Target, a bacterial esterase: MKSQVLICHAYKSSPTENWYQHTASVLCERGYDARVLELPAPTAPSEKDWVECIKKAHISSRVSFIGHSLGARAILAYINQYKVKTERVVLVACPMFWEGVIETRPPLRAYTERMQDLDYAQIKNLVDRFDILHSTDDPLLPPRNAYFLKEQFAEKANLMLLDNYGHFDVDSVPEIEKLFS

Starting minibinder: HKVLIIDDGRTLADLEEMERFVREYIKKPGEEEREAFLKFLRRELKKNEKRRKKRKKKGKGKKV

This is the structural model for those sequences.
């Protein structure tokens, strides 16, 4: 069975934006079954619908995930809910604290009101390794979001603090590509 | 791009290097975020030290 890699885009984004398709293409050239998911209703998302979209796409016994922002949250929720054994989870600018984010974004406030509580110990047990990427100049999410994740996943996680990526609304991220040989 | 990797191999001996990275590259969001980062680093490096110490003790107790 090919190793599957599912890429989950951010709130208000789509598969053709940012670094998603380029990353998928690079991974496909290396023999992965890599694809970018088109998550439903990206401007008014629900955790339930995003999790079910991931579930429908997940067909391999060998799976890894790459998530951007809200997409990274949805990946954690999927693993938590369905107890998914996972090789690698890459969390790019993953929101863990919503202060300063939801006050001006009613669709995200609605999302957070319906989110499941995550069992971090369970998620840690199900995943072989985590890579946590955060940019020191992210204008939306302070780096403490990434610190929290590193603390939860501890020895299974590498935290990569990078400069000048902002919120990762960029055309490519070689640091992500290097995680998959 | 510049990158600082924080994994389970980092120890308190790396603290000065990591503080230098903070000073040069984490200029925003200022004092509060810098303090939060240093607090996080100290906790993580201490945890790594404990795991290393535990592995060494286990290796030394392995005989007979």
């Amino acid at each position: 069975m090919k190793s599957q890699v599912l890429i989950c885009h951010a709130y208000k984004s789509s598969p053709t934006e940012n670094w998603y398709q380029h990353t998928a293409s690079v991974l496909c050239e290396r023999g992965y079954d890599a694809r970018v998911l088109e998550l439903p209703a990206p401007t008014a998302p629900s955790e339930k619908d995003w999790v079910e979209c991931i579930k429908k796409a997940h067909i391999s016994s060998r799976v890894s995930f790459i998530g951007h922002s809200l997409g990274a949250r949805a990946i954690l929720a999927y693993i938590n809910q369905y107890k998914v054994k996972t090789e690698r989870v890459v969390l790019v600018a993953c929101p863990m604290f919503w202060e300063g984010v939801i006050e001006t974004r009613p669709p995200l406030r609605a999302y957070t009101e319906r989110m499941q509580d995550l069992d971090y110990a369970q998620i840690k047990n199900l995943v072989d390794r985590f890579d946590i990427l955060h940019s020191t100049d992210d204008p939306l999410l302070p780096p403490r979001n990434a610190y929290f994740l590193k603390e939860q996943f501890a020895e299974k996680a590498n935290l990569m603090l990078l400069d000048n990526y902002g919120h990762f609304d960029v055309d490519s991220v070689p640091e992500i590509e290097k995680l998959f040989s | 791009h510049k990158v600082l990797i924080i994994d389970d191999g980092r120890t308190l001996a790396d603290l000065e290097e990591m503080e230098r990275f903070v000073r040069e590259y984490i200029k925003k969001p200022g004092e509060e975020e810098r303090e939060a980062f240093l607090k996080f680093l100290r906790r993580e490096l201490k945890k790594n030290e404990k795991r290393r110490k535990k592995r060494k003790k286990k290796g030394k107790g392995k005989k007979v």

The site centred on the target strand from Ala157 to Leu162, a neighbouring helix bearing Tyr147, Lys150 and Glu151, and the loop around Thr136. The binder paired its first strand with the target's and laid its second helix against the target helix. Below, residues numbered up to 64 are the binder's, and higher numbers are the target's. All structures and outcomes were computed, and no affinity was measured.

The first step combined K2F, L4F and F40M. Lys2 and Leu4 had formed backbone hydrogen bonds with the target's Asp163 and Leu161, while Phe40 lay against Tyr147, Lys150, Glu151 and Leu159. The complex was predicted to be far looser than with the starting design, and no reliable binding mode emerged. Crowding the paired strand or removing a broadly engaged ring could each have been responsible.

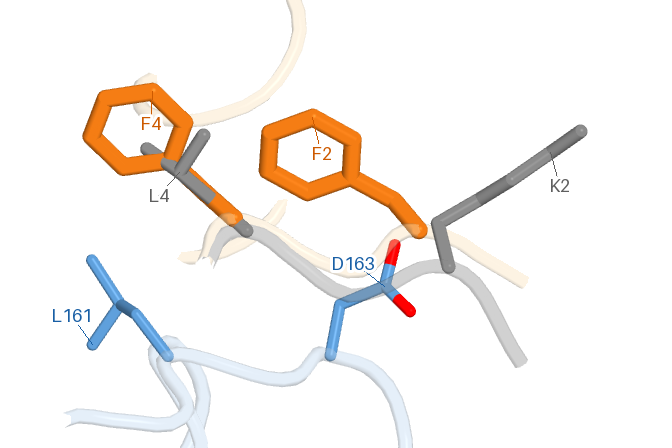
K2F and L4F beside the target's Leu161 and Asp163, with old side chains gray, new ones orange and target residues blue. In every panel, a dashed line is a polar contact in that particular model; the text counts only contacts that most of the models share.

H1M and K47Y were tried next. His1 had hydrogen-bonded to the Asp163 backbone and touched Asn164 and Tyr165; Lys47 had no lasting contact. The variant was expected to bind far less avidly than the starting design, and could not be placed with confidence. Methionine lacks histidine's polar ring, and tyrosine removed a positive charge from a helix facing acidic residues, so either may have mattered.

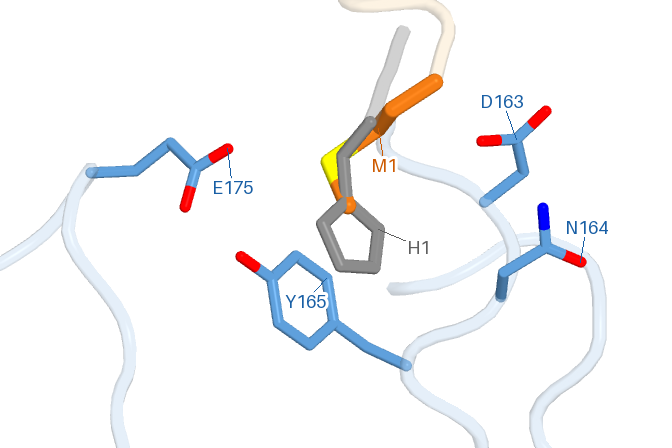
H1M with the target's Asp163, Asn164, Tyr165 and Glu175.

The third step paired I26M, at a loop residue resting on Thr136, with K47R, at the unengaged lysine. Predicted binding improved, and this became the working design. Met26 kept Thr136 and also reached Pro143, while Arg47 hydrogen-bonded to the Glu151 backbone. Both side chains are longer than those they replaced, and the extra reach probably helped, though their shares could not be separated.

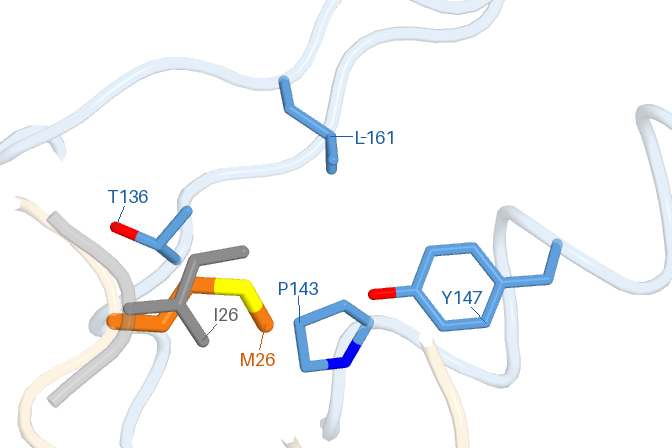
I26M among the target's Thr136, Pro143, Tyr147 and Leu161.

Then came Y25L and F37N. Tyr25 had touched Asp163 and bonded through its backbone to Thr136, and Phe37 had packed against Tyr147 and Leu161. These swaps left a much weaker predicted binder than the working design, with no dependable pose. A small polar amide seems poorly suited to that hydrophobic patch, although Y25L may have contributed.

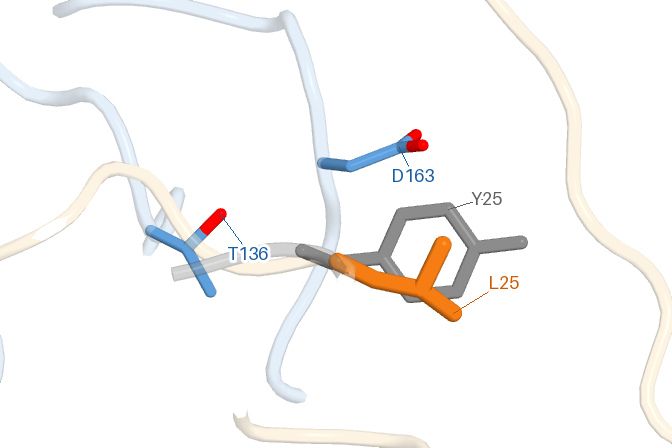
Y25L, laid onto the earlier pose, near the target's Thr136 and Asp163.

The fifth step made H1M, V3W and L4S. His1 had met Asp163 through Tyr165, Val3 had sat on Met160 and Leu162, and Leu4 had paired with Leu161. The modelled complex was far looser than the working design's, and its arrangement was uncertain. A bulky tryptophan next to a small polar serine may have disturbed the strand pairing, but H1M had also appeared in an earlier loss.

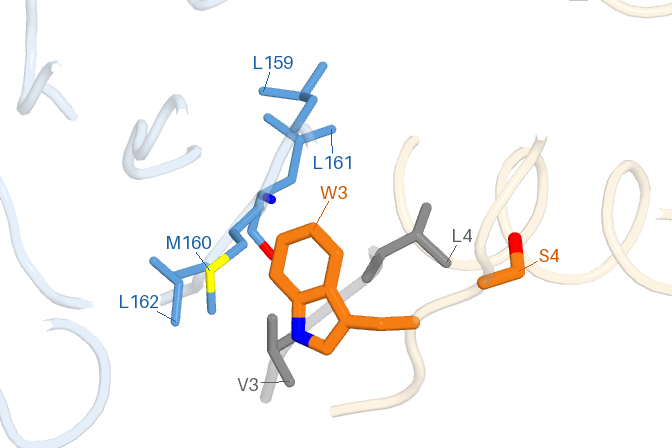
V3W and L4S, laid onto the earlier pose, along the target's Leu159 to Leu162.

L4Q and R51K followed, changing the backbone partner of Leu161 and an arginine that leaned on Glu155. The variant was predicted to bind far less avidly and had no trustworthy pose. Glutamine can make the same backbone bonds as leucine, so if position 4 was responsible, its hydrophobic side chain probably mattered, perhaps by holding the strand in place.

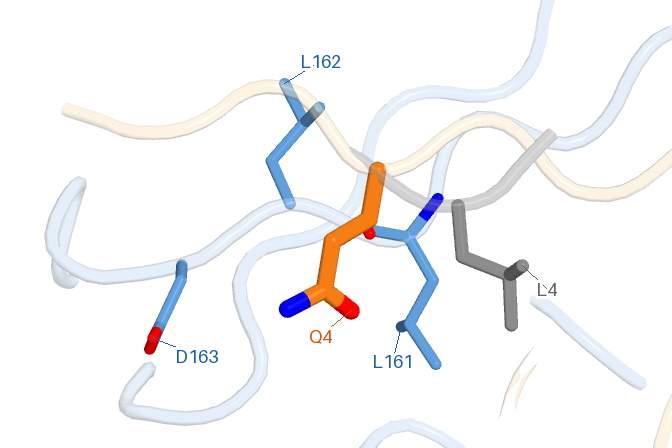
L4Q beside the target's Leu161, Leu162 and Asp163.

The seventh step brought together I6V, K28T and R43P. Ile6 had both paired with and packed against Leu159, Lys28 had grazed Thr136, and Arg43 had formed a salt bridge with Glu151. Computed binding was severely impaired, and no clear complex formed. Proline is the likeliest cause, since it removes the charge and tends to break a helix, but it was not tested alone.

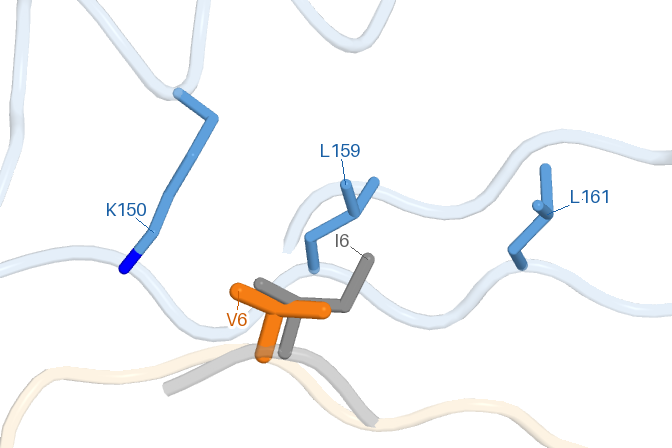
I6V near the target's Lys150, Leu159 and Leu161.

Next were D7N and F37M. Asp7 had only brushed Ala157 and Asn158, whereas Phe37 lay on Tyr147 and Leu161. The pair gave a stronger predicted binder and was carried forward. Asn7 packed against and hydrogen-bonded to Asn158, and Met37 added Thr136 to its predecessor's contacts. Elsewhere, Ile6 reached Leu161 and Arg47 formed a salt bridge with Glu151, while Phe21 left Leu161 and Tyr25 lost its hold on Thr136 and Asp163. A neutral amide may suit this acidic neighbourhood better than aspartate, and flexible methionine may fit the patch more easily than a ring.

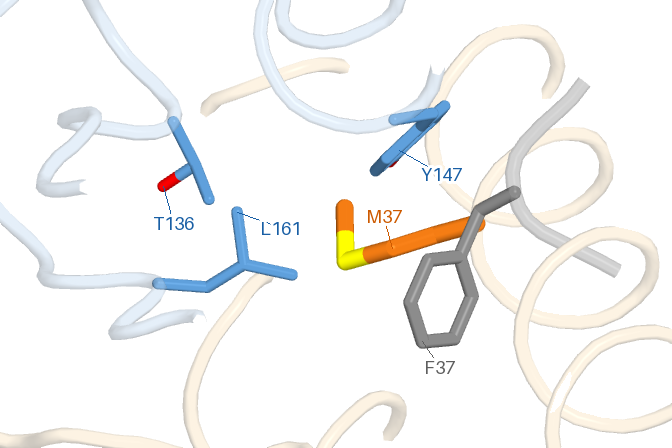
F37M among the target's Thr136, Tyr147 and Leu161.

The ninth step tried L4P and K28S. Leu4 still paired with Leu161, and Lys28 now touched Asp137 and hydrogen-bonded to Asn164. The complex was predicted to be far looser than the working design's, with no settled geometry. Proline has no backbone amide hydrogen to donate and fits strands poorly, which probably upset the pairing; serine may also have been too short for the lysine's partners.

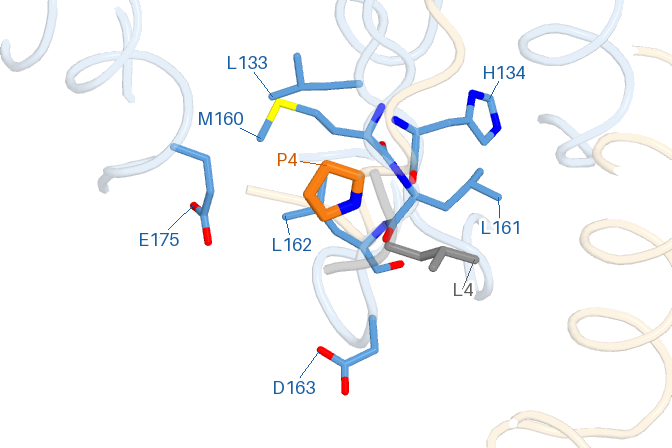
L4P, laid onto the earlier pose, near the target's Met160 to Asp163.

Y25E, K28I and P29Y came next. Tyr25 had been only just in reach of Asp163, Lys28 had engaged Asp137 and Asn164, and Pro29 had rested on Thr136. The variant was expected to bind more avidly and became the working design. Tyr29 covered Pro142 and Pro143 and hydrogen-bonded to the Asp138 backbone, while Ile28 kept only Asp137. Glu25 packed on Thr136 and restored the backbone bond to it, despite lying near the like-charged Asp163. Leu4 and Phe21 gained packing on Leu161, and Phe21 on Thr136, but Asn7 lost its hydrogen bond and Glu33 left Pro143. Aromatic rings stack well on prolines, making Tyr29 a plausible but unproven source of the gain.

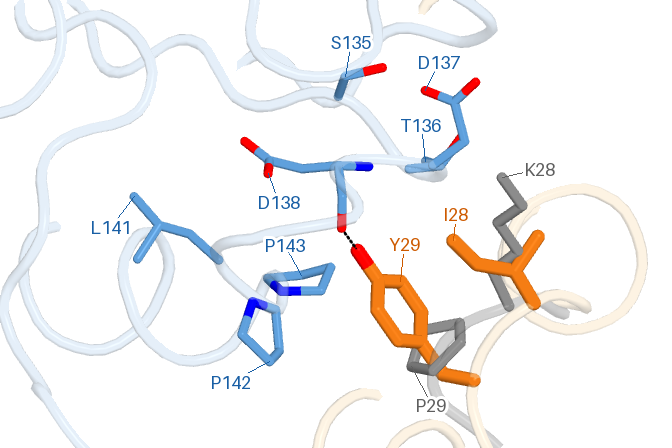
P29Y and K28I near the target's Thr136, Asp137, Asp138, Pro142 and Pro143, with the old binder laid onto the new pose.

The eleventh step combined D8G and E25H. Asp8 had made slight contact with Glu155, and Glu25 had held Thr136 while sitting close to Asp163. Predicted binding was badly impaired, and the binder's position was unresolved. Removing the nearby like charge evidently did not suffice. Glycine may have loosened the turn after the strand, but the contacts do not explain the loss.

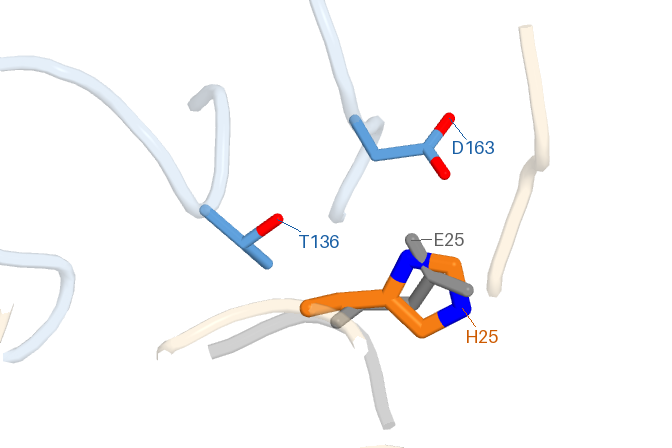
E25H beside the target's Thr136 and Asp163.

L38I and E44D followed. Leu38 had no consistent target contact, while Glu44 packed against Lys150 and formed a salt bridge with it. The swaps produced a stronger predicted binder and were kept. Ile38 stayed off the target, and Asp44 retained the salt bridge without the packing. Ile5 gained contact with Met160, and the hydrogen bonds from Asn7 to Asn158 and Arg47 to the Glu151 backbone returned, though Glu33 lost a contact with Pro142. The gain may reflect a subtle reseating of the binder, since neither new side chain added a contact.

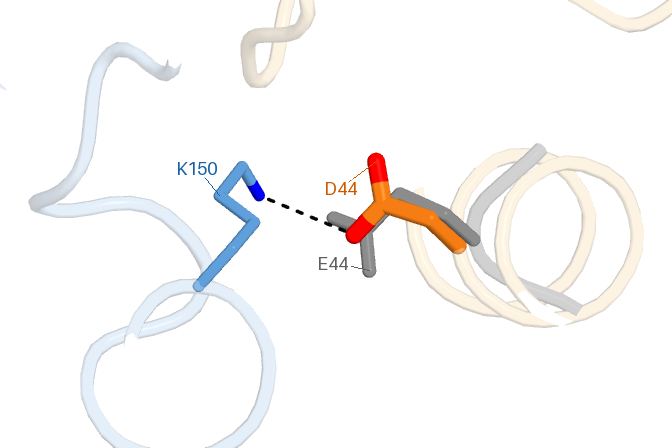
E44D facing the target's Lys150.

The thirteenth step made I5A, M37Y and R43L. Ile5 had lain on Met160 and Met37 on Tyr147, and Arg43 had been paired with Glu151. The modelled complex was far looser than the working design's. Ala5 only skimmed Asn158 through Met160, Leu43 made no stable contact, and Arg47 lost its backbone bond to Glu151. Tyr37 still met Tyr147, so reduced strand packing and a weaker grip on Glu151 are the more apparent explanations.

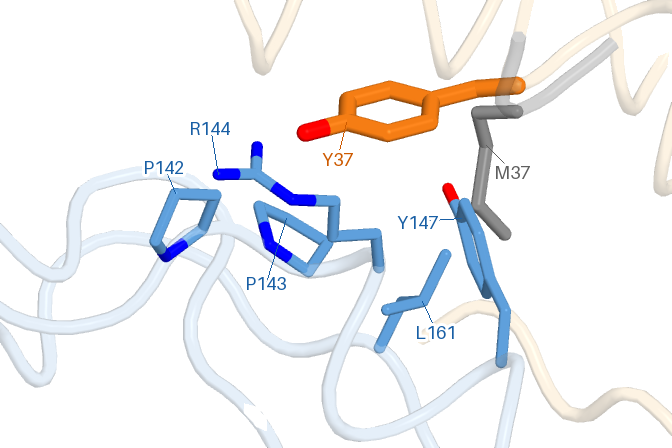
M37Y near the target's Pro143, Arg144, Tyr147 and Leu161.

Then came M26Q and A36K. Met26 had spanned Thr136 and Pro143, and Ala36 had sat at the fringe of Tyr147. The variant was predicted to bind less avidly than the working design. Gln26 kept only Pro143, Phe21 also lost Thr136, and Lys36 approached the positively charged Arg144. Thinner packing and charge repulsion probably outweighed a new contact between Glu33 and Arg144.

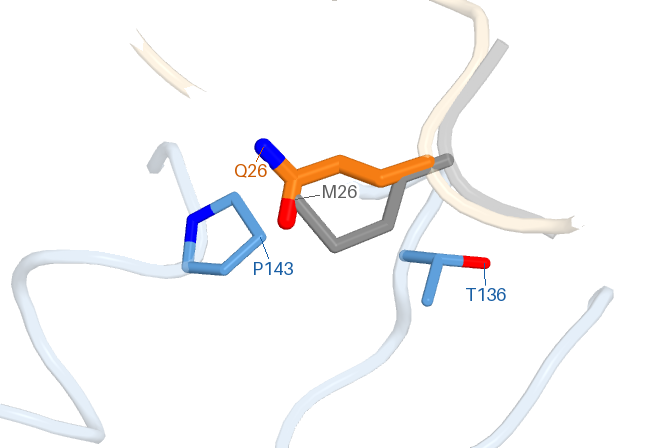
M26Q near the target's Thr136 and Pro143.

The fifteenth step joined V3Y, E33K and A36H. Val3 had packed against Met160 and Leu162, Glu33 had formed a salt bridge with Arg144, and Ala36 had grazed Tyr147. Computed binding was greatly impaired, with no credible pose. The charge reversal likely turned attraction into repulsion, and tyrosine, like tryptophan before it, may have been too large at position 3.

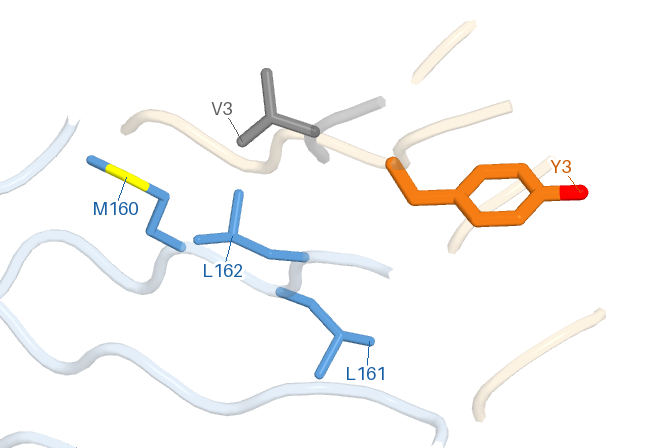
V3Y beside the target's Met160, Leu161 and Leu162.

The best design came from the twelfth step and carried D7N, Y25E, I26M, K28I, P29Y, F37M, L38I, E44D and K47R. It was predicted to bind far better than the start, with a confidently modelled interface.

Final minibinder: HKVLIINDGRTLADLEEMERFVREEMKIYGEEEREAMIKFLRRDLKRNEKRRKKRKKKGKGKKV

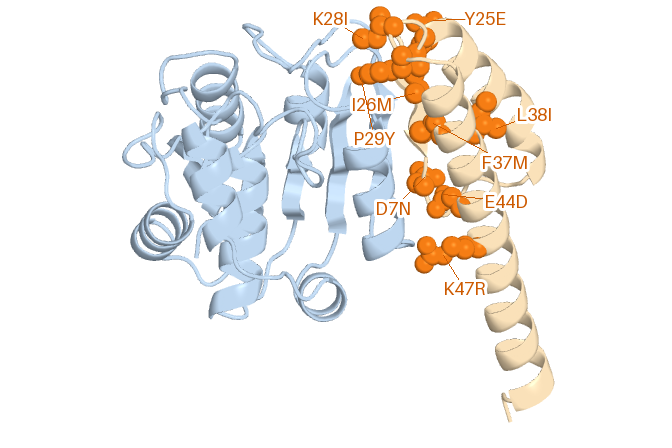
The final complex, with the target pale blue, the binder pale orange and side chains that differ from the start as orange spheres.

Every step changed several residues, so preferences at single positions remain inferences. The predictions favored an intact binder strand paired with the target's Leu159 to Asp163, with His1 and Lys2 at its start, aliphatic side chains at positions 3 to 6, and a neutral amide at 7 for Asn158. Around the target's Thr136, Asp137 and two prolines, they favored Phe21, Met26, Ile28 and Tyr29, with glutamate accepted at 25. Against Tyr147 they favored the hydrophobic Met37 and Phe40, flanked by complementary charges: Glu33 for Arg144, Asp44 for Lys150, Arg43 and Arg47 for Glu151, and Arg51 for Glu155. They disfavored variants with large aromatics at 3, any tested replacement of Leu4, proline in the paired strand or second helix, polar side chains at 26 or 37, loss of Arg43, or positive charge near the target's Arg144.